# A nanobody interface with a Streptomyces DUF4352 protein

A loop phenylalanine was the most distinctive residue of the modelled binding site on the target, a DUF4352 domain-containing protein from Streptomyces. Near it in the interface lay an acidic loop, a tyrosine and a stretch of small polar residues.

Target sequence: MGDSLDLTGLEDGESLAVTVVKVVDPARAENDFSTPDAGKRFVAVQFRLKNTGTAAYSDSPSNGARLVDAQGQSFDPTYEDTAAGPGFPGSVTAAPGDSVLGFITFEVPVGSRIAKVQFTMSSGFAGDTGQWEVPAR

Starting nanobody: EVQLVESGGGLVQPGGSLTLSCAASGSPLTKLSVAWYRQAPGKKRELVAGIAPSGYKFYMDSVKGRFTISRDNAKNSVYLQMNSLRAEDTAVYYCAALVFTSAERYVYWGQGTLVTVSS

Here is the predicted structure of the unmutated complex.
């Protein structure tokens, strides 16, 4: 974690330097109306996305993120905010050279140990997937 | 193996409406992330809208409030209702699906359906 990975998108000239800045596990619900389901917890992952390409970046980056647990089970984002901090808006744009920062929230079973974070550009449809190890602590 | 077939494209006047359909086979929609992309002549493909396996829907700002994505699990189909169409919406619209199996990621694309918005 903390390492930057260079990723490419679907189209020529689309690239990001992607950093997993922090993982908040568990993350507290932002309010009483958006809480985890019974037997589950929130995990919030903060990403920094720097547009290193020549094209404008335009995407919904939460769609490209997944968590993987120690047993290999993967989890989709919940699209909820948590008390960990602000999430990405549903539509994110960045000019070449610009960066954006945001949390992406996942809802995972309380017994699952999260082992990996994955990110793929173009809402998950690009061919290039970044993977970060999550320490056991 | 997932297969996707788009339909519903055509010629429409500005301010008009169209409904695009994407029929999926090979996997239930509850296991697919499905998105609509579009590609105008001389432009790169761009994300339009999508629906996650959970049913969560998202829209890019350029179409928010005008387009509505939906799915019918019984027909294994995703729909894009396009209202208040503009000339800049002219493009080939592609349905794309994303499937995970264990640690592997699979991406499938339809062949596209042309939408032309012209007065």
């Amino acid at each position: 974690m903390g390492d930057s990975l260079d990723l490419t998108g679907l189209e020529d000239g689309e690239s990001l330097a992607v950093t997993v800045v922090k993982v908040v596990d568990p993350a507290r619900a932002e309010n009483d109306f958006s809480t985890p389901d019974a037997g589950k917890r929130f995990v919030a992952v903060q990403f920094r996305l720097k547009n290193t390409g020549t094209a404008a970046y335009s995407d919904s980056p939460s769609n490209g993120a997944r968590l993987v647990d120690a047993q290999g089970q993967s989890f989709d984002p919940t699209y909820e905010d948590t008390a960990a901090g602000p999430g990405f808006p549903g539509s994110v744009t960045a000019a070449p050279g610009d960066s954006v920062l945001g949390f992406i929230t996942f809802e995972v079973p309380v017994g699952s140990r999260i082992a990996k974070v994955q990110f793929t550009m173009s809402s998950g449809f690009a061919g290039d997937t970044g993977q970060w190890e999550v320490p056991a602590r | 193996e997932v297969q996707l077939v788009e339909s519903g494209g055509g010629l429409v006047q500005p301010g008009g409406s169209l409904t695009l359909s994407c029929a999926a086979s090979g996997s239930p929609l509850t296991k697919l992330s499905v998105a609509w992309y579009r590609q105008a002549p001389g432009k790169k493909r761009e994300l339009v809208a999508g629906i996650a396996p959970s049913g969560y829907k998202f829209y890019m700002d350029s179409v928010k409030g005008r387009f509505t994505i939906s799915r019918d699990n019984a027909k294994n189909s995703v729909y894009l209702q396009m209202n208040s169409l503009r000339a800049e919406d002219t493009a080939v619209y592609y349905c794309a699906a994303l499937v995970f199996t264990s640690a592997e990621r699979y991406v499938y694309w339809g062949q596209g359906t042309l939408v032309t918005v012209s007065s």

All structures and binding effects described here were computed, not measured. Residues are numbered sequentially along each chain, not by an antibody convention.

In the starting model, binder residues Ala35, Tyr37, Ala96, Leu98 and Val107 surrounded target Phe125. The nanobody framework met the target loop from Leu10 to Asp12, while CDR2 lay against target Ser60, Asn63 and Tyr79. Each round introduced substitutions into the running best, initially the starting nanobody, and was judged against it.

## The Phe125 pocket and the CDR2 face

In round 1, L98T gave a far poorer predicted binder. Leu98 in CDR3 had rested against target Gly124 and Phe125, and the threonine variant could not be placed reliably on the target. Threonine is shorter and more polar, so it probably covered the aromatic ring less well.

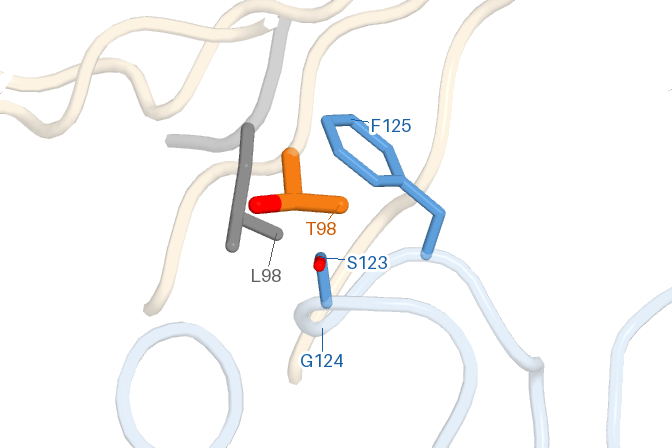
L98T is shown with target Ser123, Gly124 and Phe125, with the old side chain in gray, the new one in orange and target residues in blue. The close-ups each come from a single predicted structure, whose polar contacts are dashed; some don't hold up in repeat predictions, and the text doesn't count them.

Round 2 tested Y59R, which was a poorer predicted binder. Tyr59 in CDR2 had only grazed target Gly90 and Ser91, and arginine kept a marginal contact with Ser91. So small a change in contacts did not explain the decline.

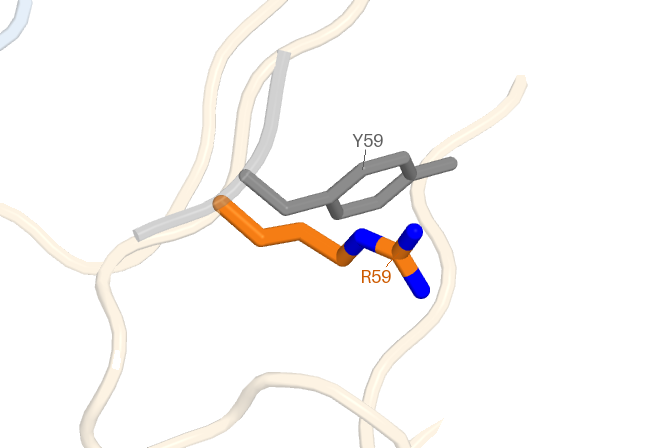
Y59R is shown with no target residue close enough to be drawn.

Y56R+Y59K, in round 3, produced a far poorer predicted binder. Both substitutions replaced CDR2 tyrosines with flexible, positively charged side chains, and no dependable binding arrangement emerged. Binder Tyr56 had packed against target Tyr79, whereas Tyr59 was peripheral. Loss of the aromatic pairing was a plausible cause, but the two effects were not separated.

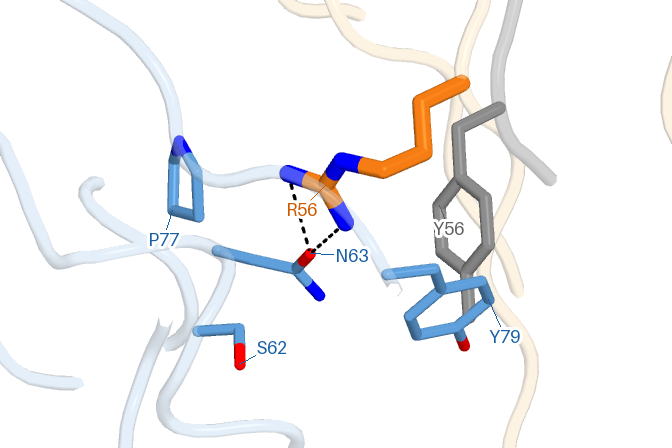
Y56R is shown with target Ser62, Asn63, Pro77 and Tyr79.

The round 4 variant, A96V+V107A, was a much poorer predicted binder. Both CDR3 residues had touched target Phe125, and the variant's position on the target was uncertain. Valine may have crowded one side of the ring, or alanine may have left a gap on another.

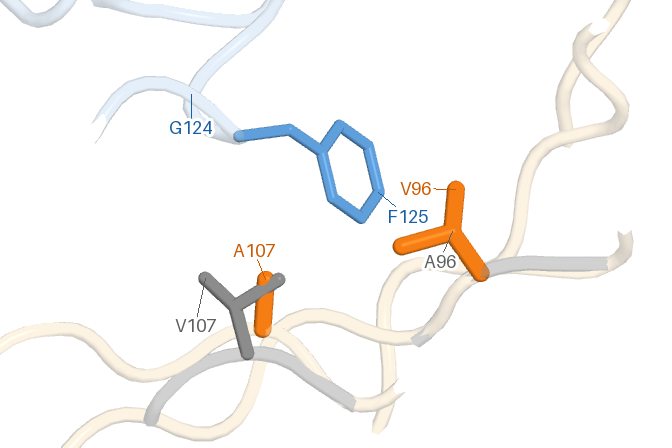
A96V+V107A is laid onto the earlier design's pose, beside target Gly124 and Phe125.

Round 5 combined A35L+Y56S and yielded a far poorer predicted binder. Ala35 in CDR1 had lined the pocket for target Phe125, and binder Tyr56 had met target Tyr79. Leucine might have overfilled the pocket, but with two substitutions and no reliable complex, its share of the loss was unknown.

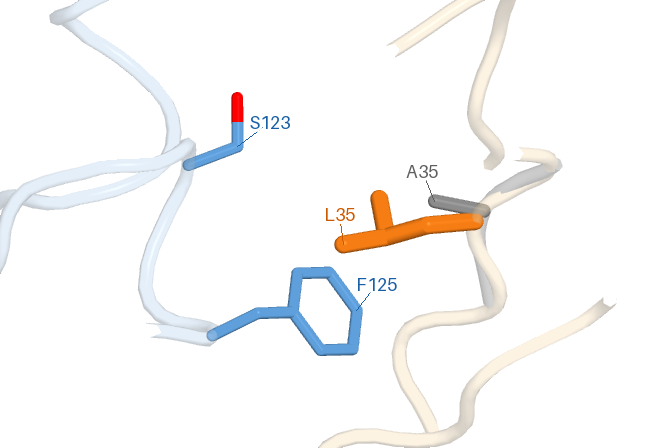
A35L is laid onto the earlier design's pose, beside target Ser123 and Phe125.

Round 6 tested Y56S alone, and this too was a far poorer predicted binder, with no trustworthy placement. Serine was presumably too small to replace the ring that had lain against target Tyr79. Because Y56S sufficed for a large loss, the preceding round said little about A35L.

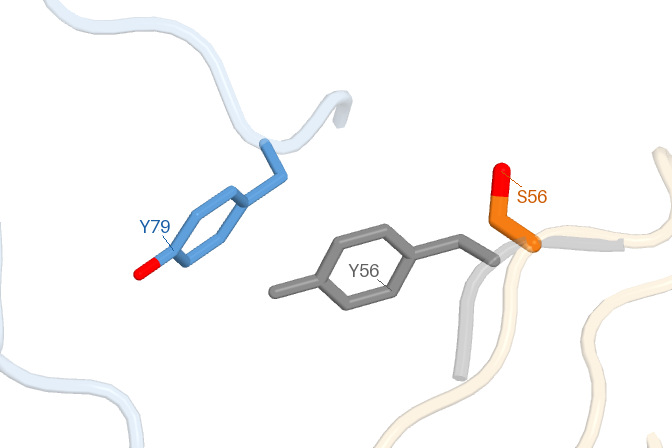
Y56S is shown with target Tyr79.

With F58E in round 7, the nanobody became a much poorer predicted binder. Phe58 in CDR2 had covered target Ser60 and Asn63, and the glutamate variant had no well-defined bound position. Although polar, this patch seemed to suit a broad ring better than a carboxylate, which is costly to remove from water.

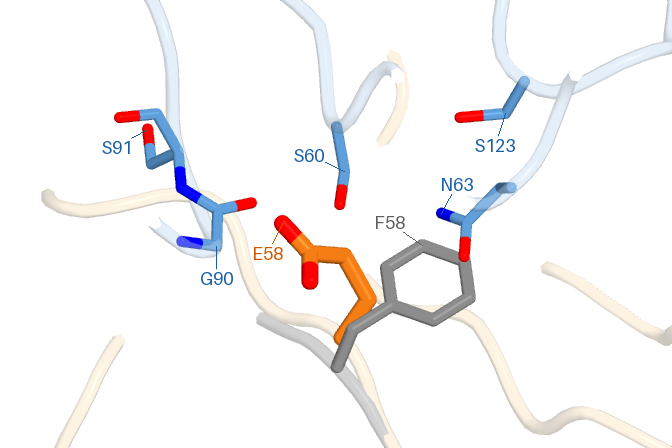
F58E is laid onto the earlier design's pose, among target Ser60, Asn63, Gly90, Ser91 and Ser123.

P53N made a poorer predicted binder in round 8. Pro53 in CDR2 had only brushed target Asp76, whereas asparagine formed a hydrogen bond to it. Elsewhere, however, binder Arg105 now lay close to the like charge of target Arg66. That repulsion, or the loss of proline's rigidity, may have outweighed the new bond.

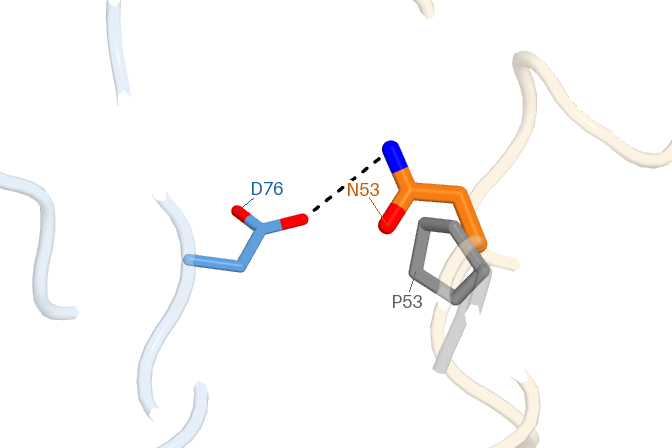
P53N is shown with target Asp76.

## CDR3 and the target loop around Gly124

Round 9 introduced R105Y, a far poorer predicted binder. Arg105 in CDR3 had donated a hydrogen bond to the backbone of target Gly124, and the variant could not be positioned with confidence. A stiff tyrosine probably could not reproduce arginine's reach and bonding geometry.

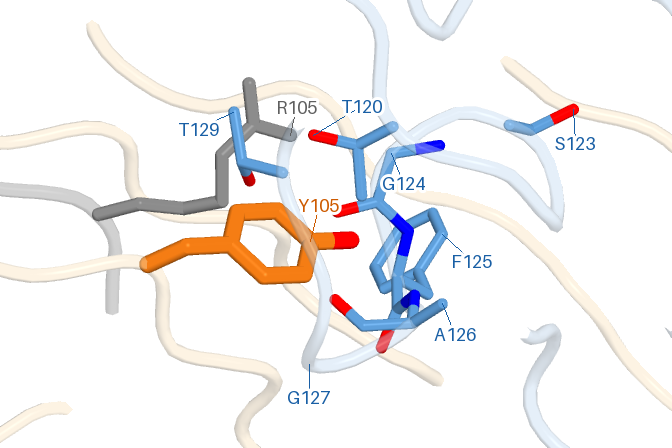
R105Y is laid onto the earlier design's pose, near target Thr120, Gly124, Phe125 and Thr129.

In round 10, F58L+L98Y resulted in a much poorer predicted binder. The pair removed the CDR2 ring over target Ser60 and Asn63 and put a larger CDR3 side chain beside target Gly124 and Phe125. No reliable complex was obtained, and either lost coverage or crowding could have been responsible.

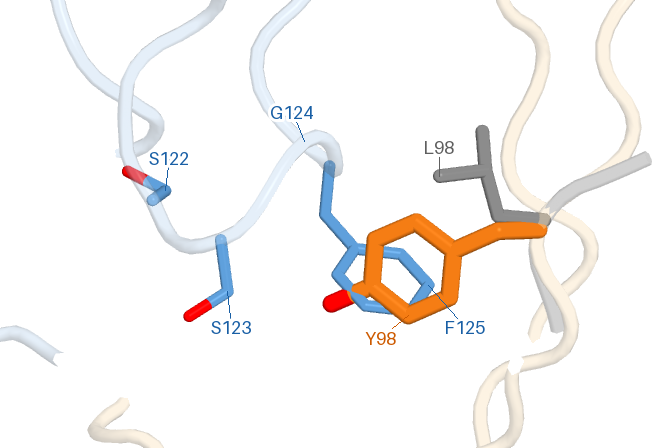
L98Y is laid onto the earlier design's pose, beside target Ser122, Ser123, Gly124 and Phe125.

S102G, in round 11, gave a better predicted binder and became the running best. Ser102 in CDR3 had made glancing contact with target Gly72, and glycine made similarly light contact with target Ser74. These contacts did not account for the gain, although glycine's backbone freedom may have let the loop settle more comfortably.

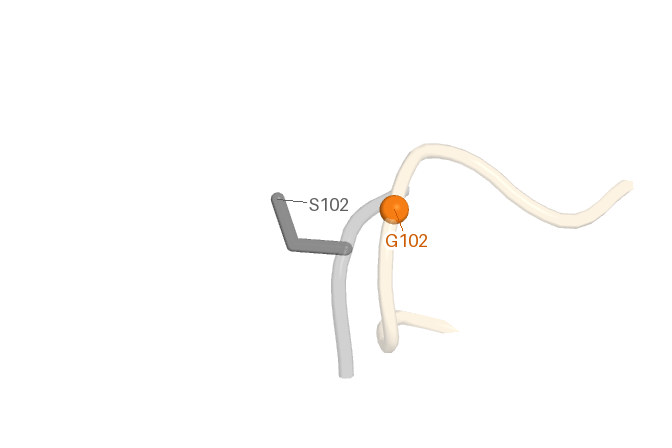
S102G is shown with no target residue close enough to be drawn.

Round 12 repeated R105Y, now alongside Gly102, and the result was again a far poorer predicted binder. In the running best, binder Arg105 had hydrogen-bonded to the backbone of target Gly124 and Ala126, while tyrosine left the binding arrangement uncertain. The same outcome in both backgrounds suggested that arginine's hold on this loop mattered.

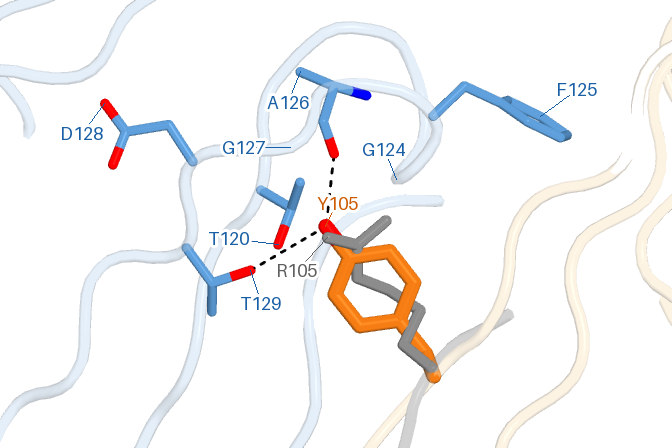
R105Y is shown near target Thr120, Gly124, Phe125, Ala126 and Thr129.

The L98F variant of round 13 was a much poorer predicted binder. Leucine's packing against target Gly124 and Phe125 gave way to a complex too uncertain to interpret. Phenylalanine is also hydrophobic, so this result, together with the threonine and tyrosine variants, suggested that binder position 98 needed leucine's size and shape.

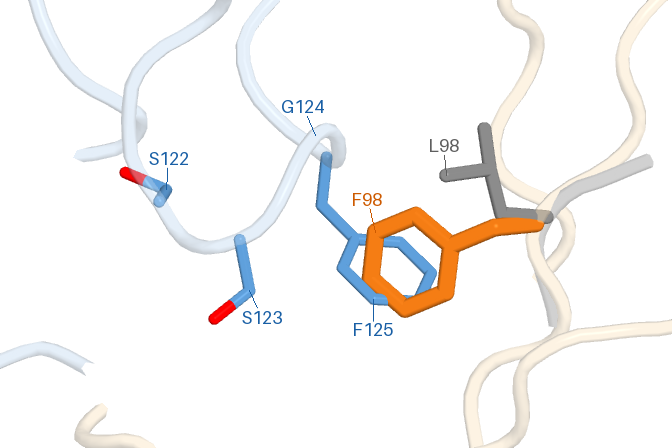
L98F is laid onto the earlier design's pose, beside target Ser122, Ser123, Gly124 and Phe125.

## The target surface at Tyr79, Gly90 and Ser91

In round 14, Y56W produced a better predicted binder and was carried forward with S102G. Tryptophan kept the CDR2 contact with target Tyr79 and also reached target Gly90. Elsewhere, framework Asp61 gained a hydrogen bond to target Ser91. A preference for a broad aromatic surface at position 56 would fit both this gain and the losses in the serine and arginine variants.

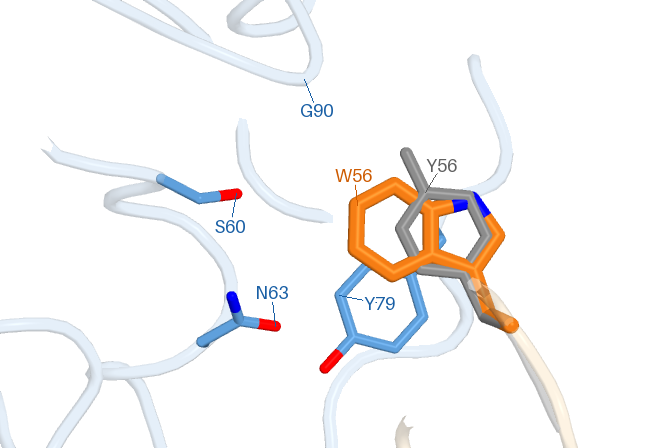
Y56W is shown with target Ser60, Asn63, Tyr79 and Gly90.

Adding L29V+Y59F in round 15 gave a better predicted binder, which became the running best. Position 29 in CDR1 had no persistent target contact as either leucine or valine, and position 59 in CDR2 only skimmed target Ser91 before and after. Framework Lys64 gained a hydrogen bond to that serine. The benefit may therefore have been indirect, and it could not be assigned to either substitution.

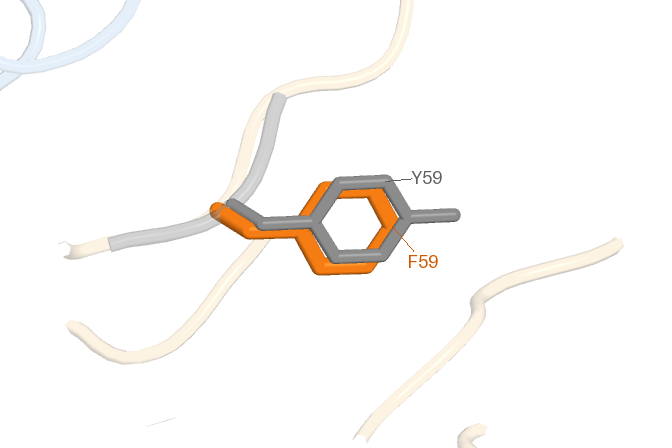
Y59F is shown with no target residue close enough to be drawn.

## The interface as a whole

The best design overall carried L29V+Y56W+Y59F+S102G. It was a far better predicted binder than the starting nanobody, and its interface was modelled with confidence.

Final nanobody: EVQLVESGGGLVQPGGSLTLSCAASGSPVTKLSVAWYRQAPGKKRELVAGIAPSGWKFFMDSVKGRFTISRDNAKNSVYLQMNSLRAEDTAVYYCAALVFTGAERYVYWGQGTLVTVSS

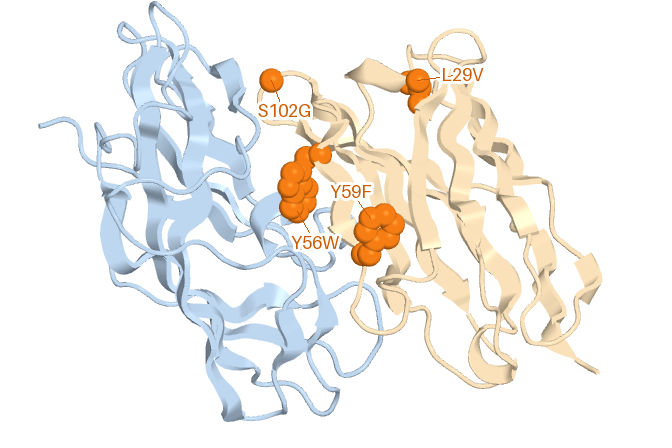
The final complex is shown with the target in pale blue, the binder in pale orange and the side chains that differ from the start as orange spheres.

The predictions favored a closely fitted hydrophobic pocket for target Phe125, built from binder Ala35, Tyr37, Ala96, Leu98 and Val107. Only Leu98 was tested alone, and it was preferred to both a smaller polar residue and a larger aromatic one. In CDR2, they favored tryptophan at position 56 against target Tyr79 and Gly90, and phenylalanine at 58 over target Ser60 and Asn63. In CDR3, they favored arginine at 105, which bonded to target Thr120 and the Gly124 backbone in the final model, and glycine at 102, whose backbone there bonded to target Ser74.

Other modelled contacts were never varied. Binder Tyr37 and Trp109 covered target Leu10, binder Lys44 bonded to the backbone of target Asp12, binder Arg45 formed a salt bridge with target Glu11, and binder Phe100 lay against target Arg66.

The predictions argued against resizing the pocket lining, replacing the CDR2 aromatics with small or charged residues, exchanging Arg105 for tyrosine, or giving up Pro53 for an asparagine hydrogen bond.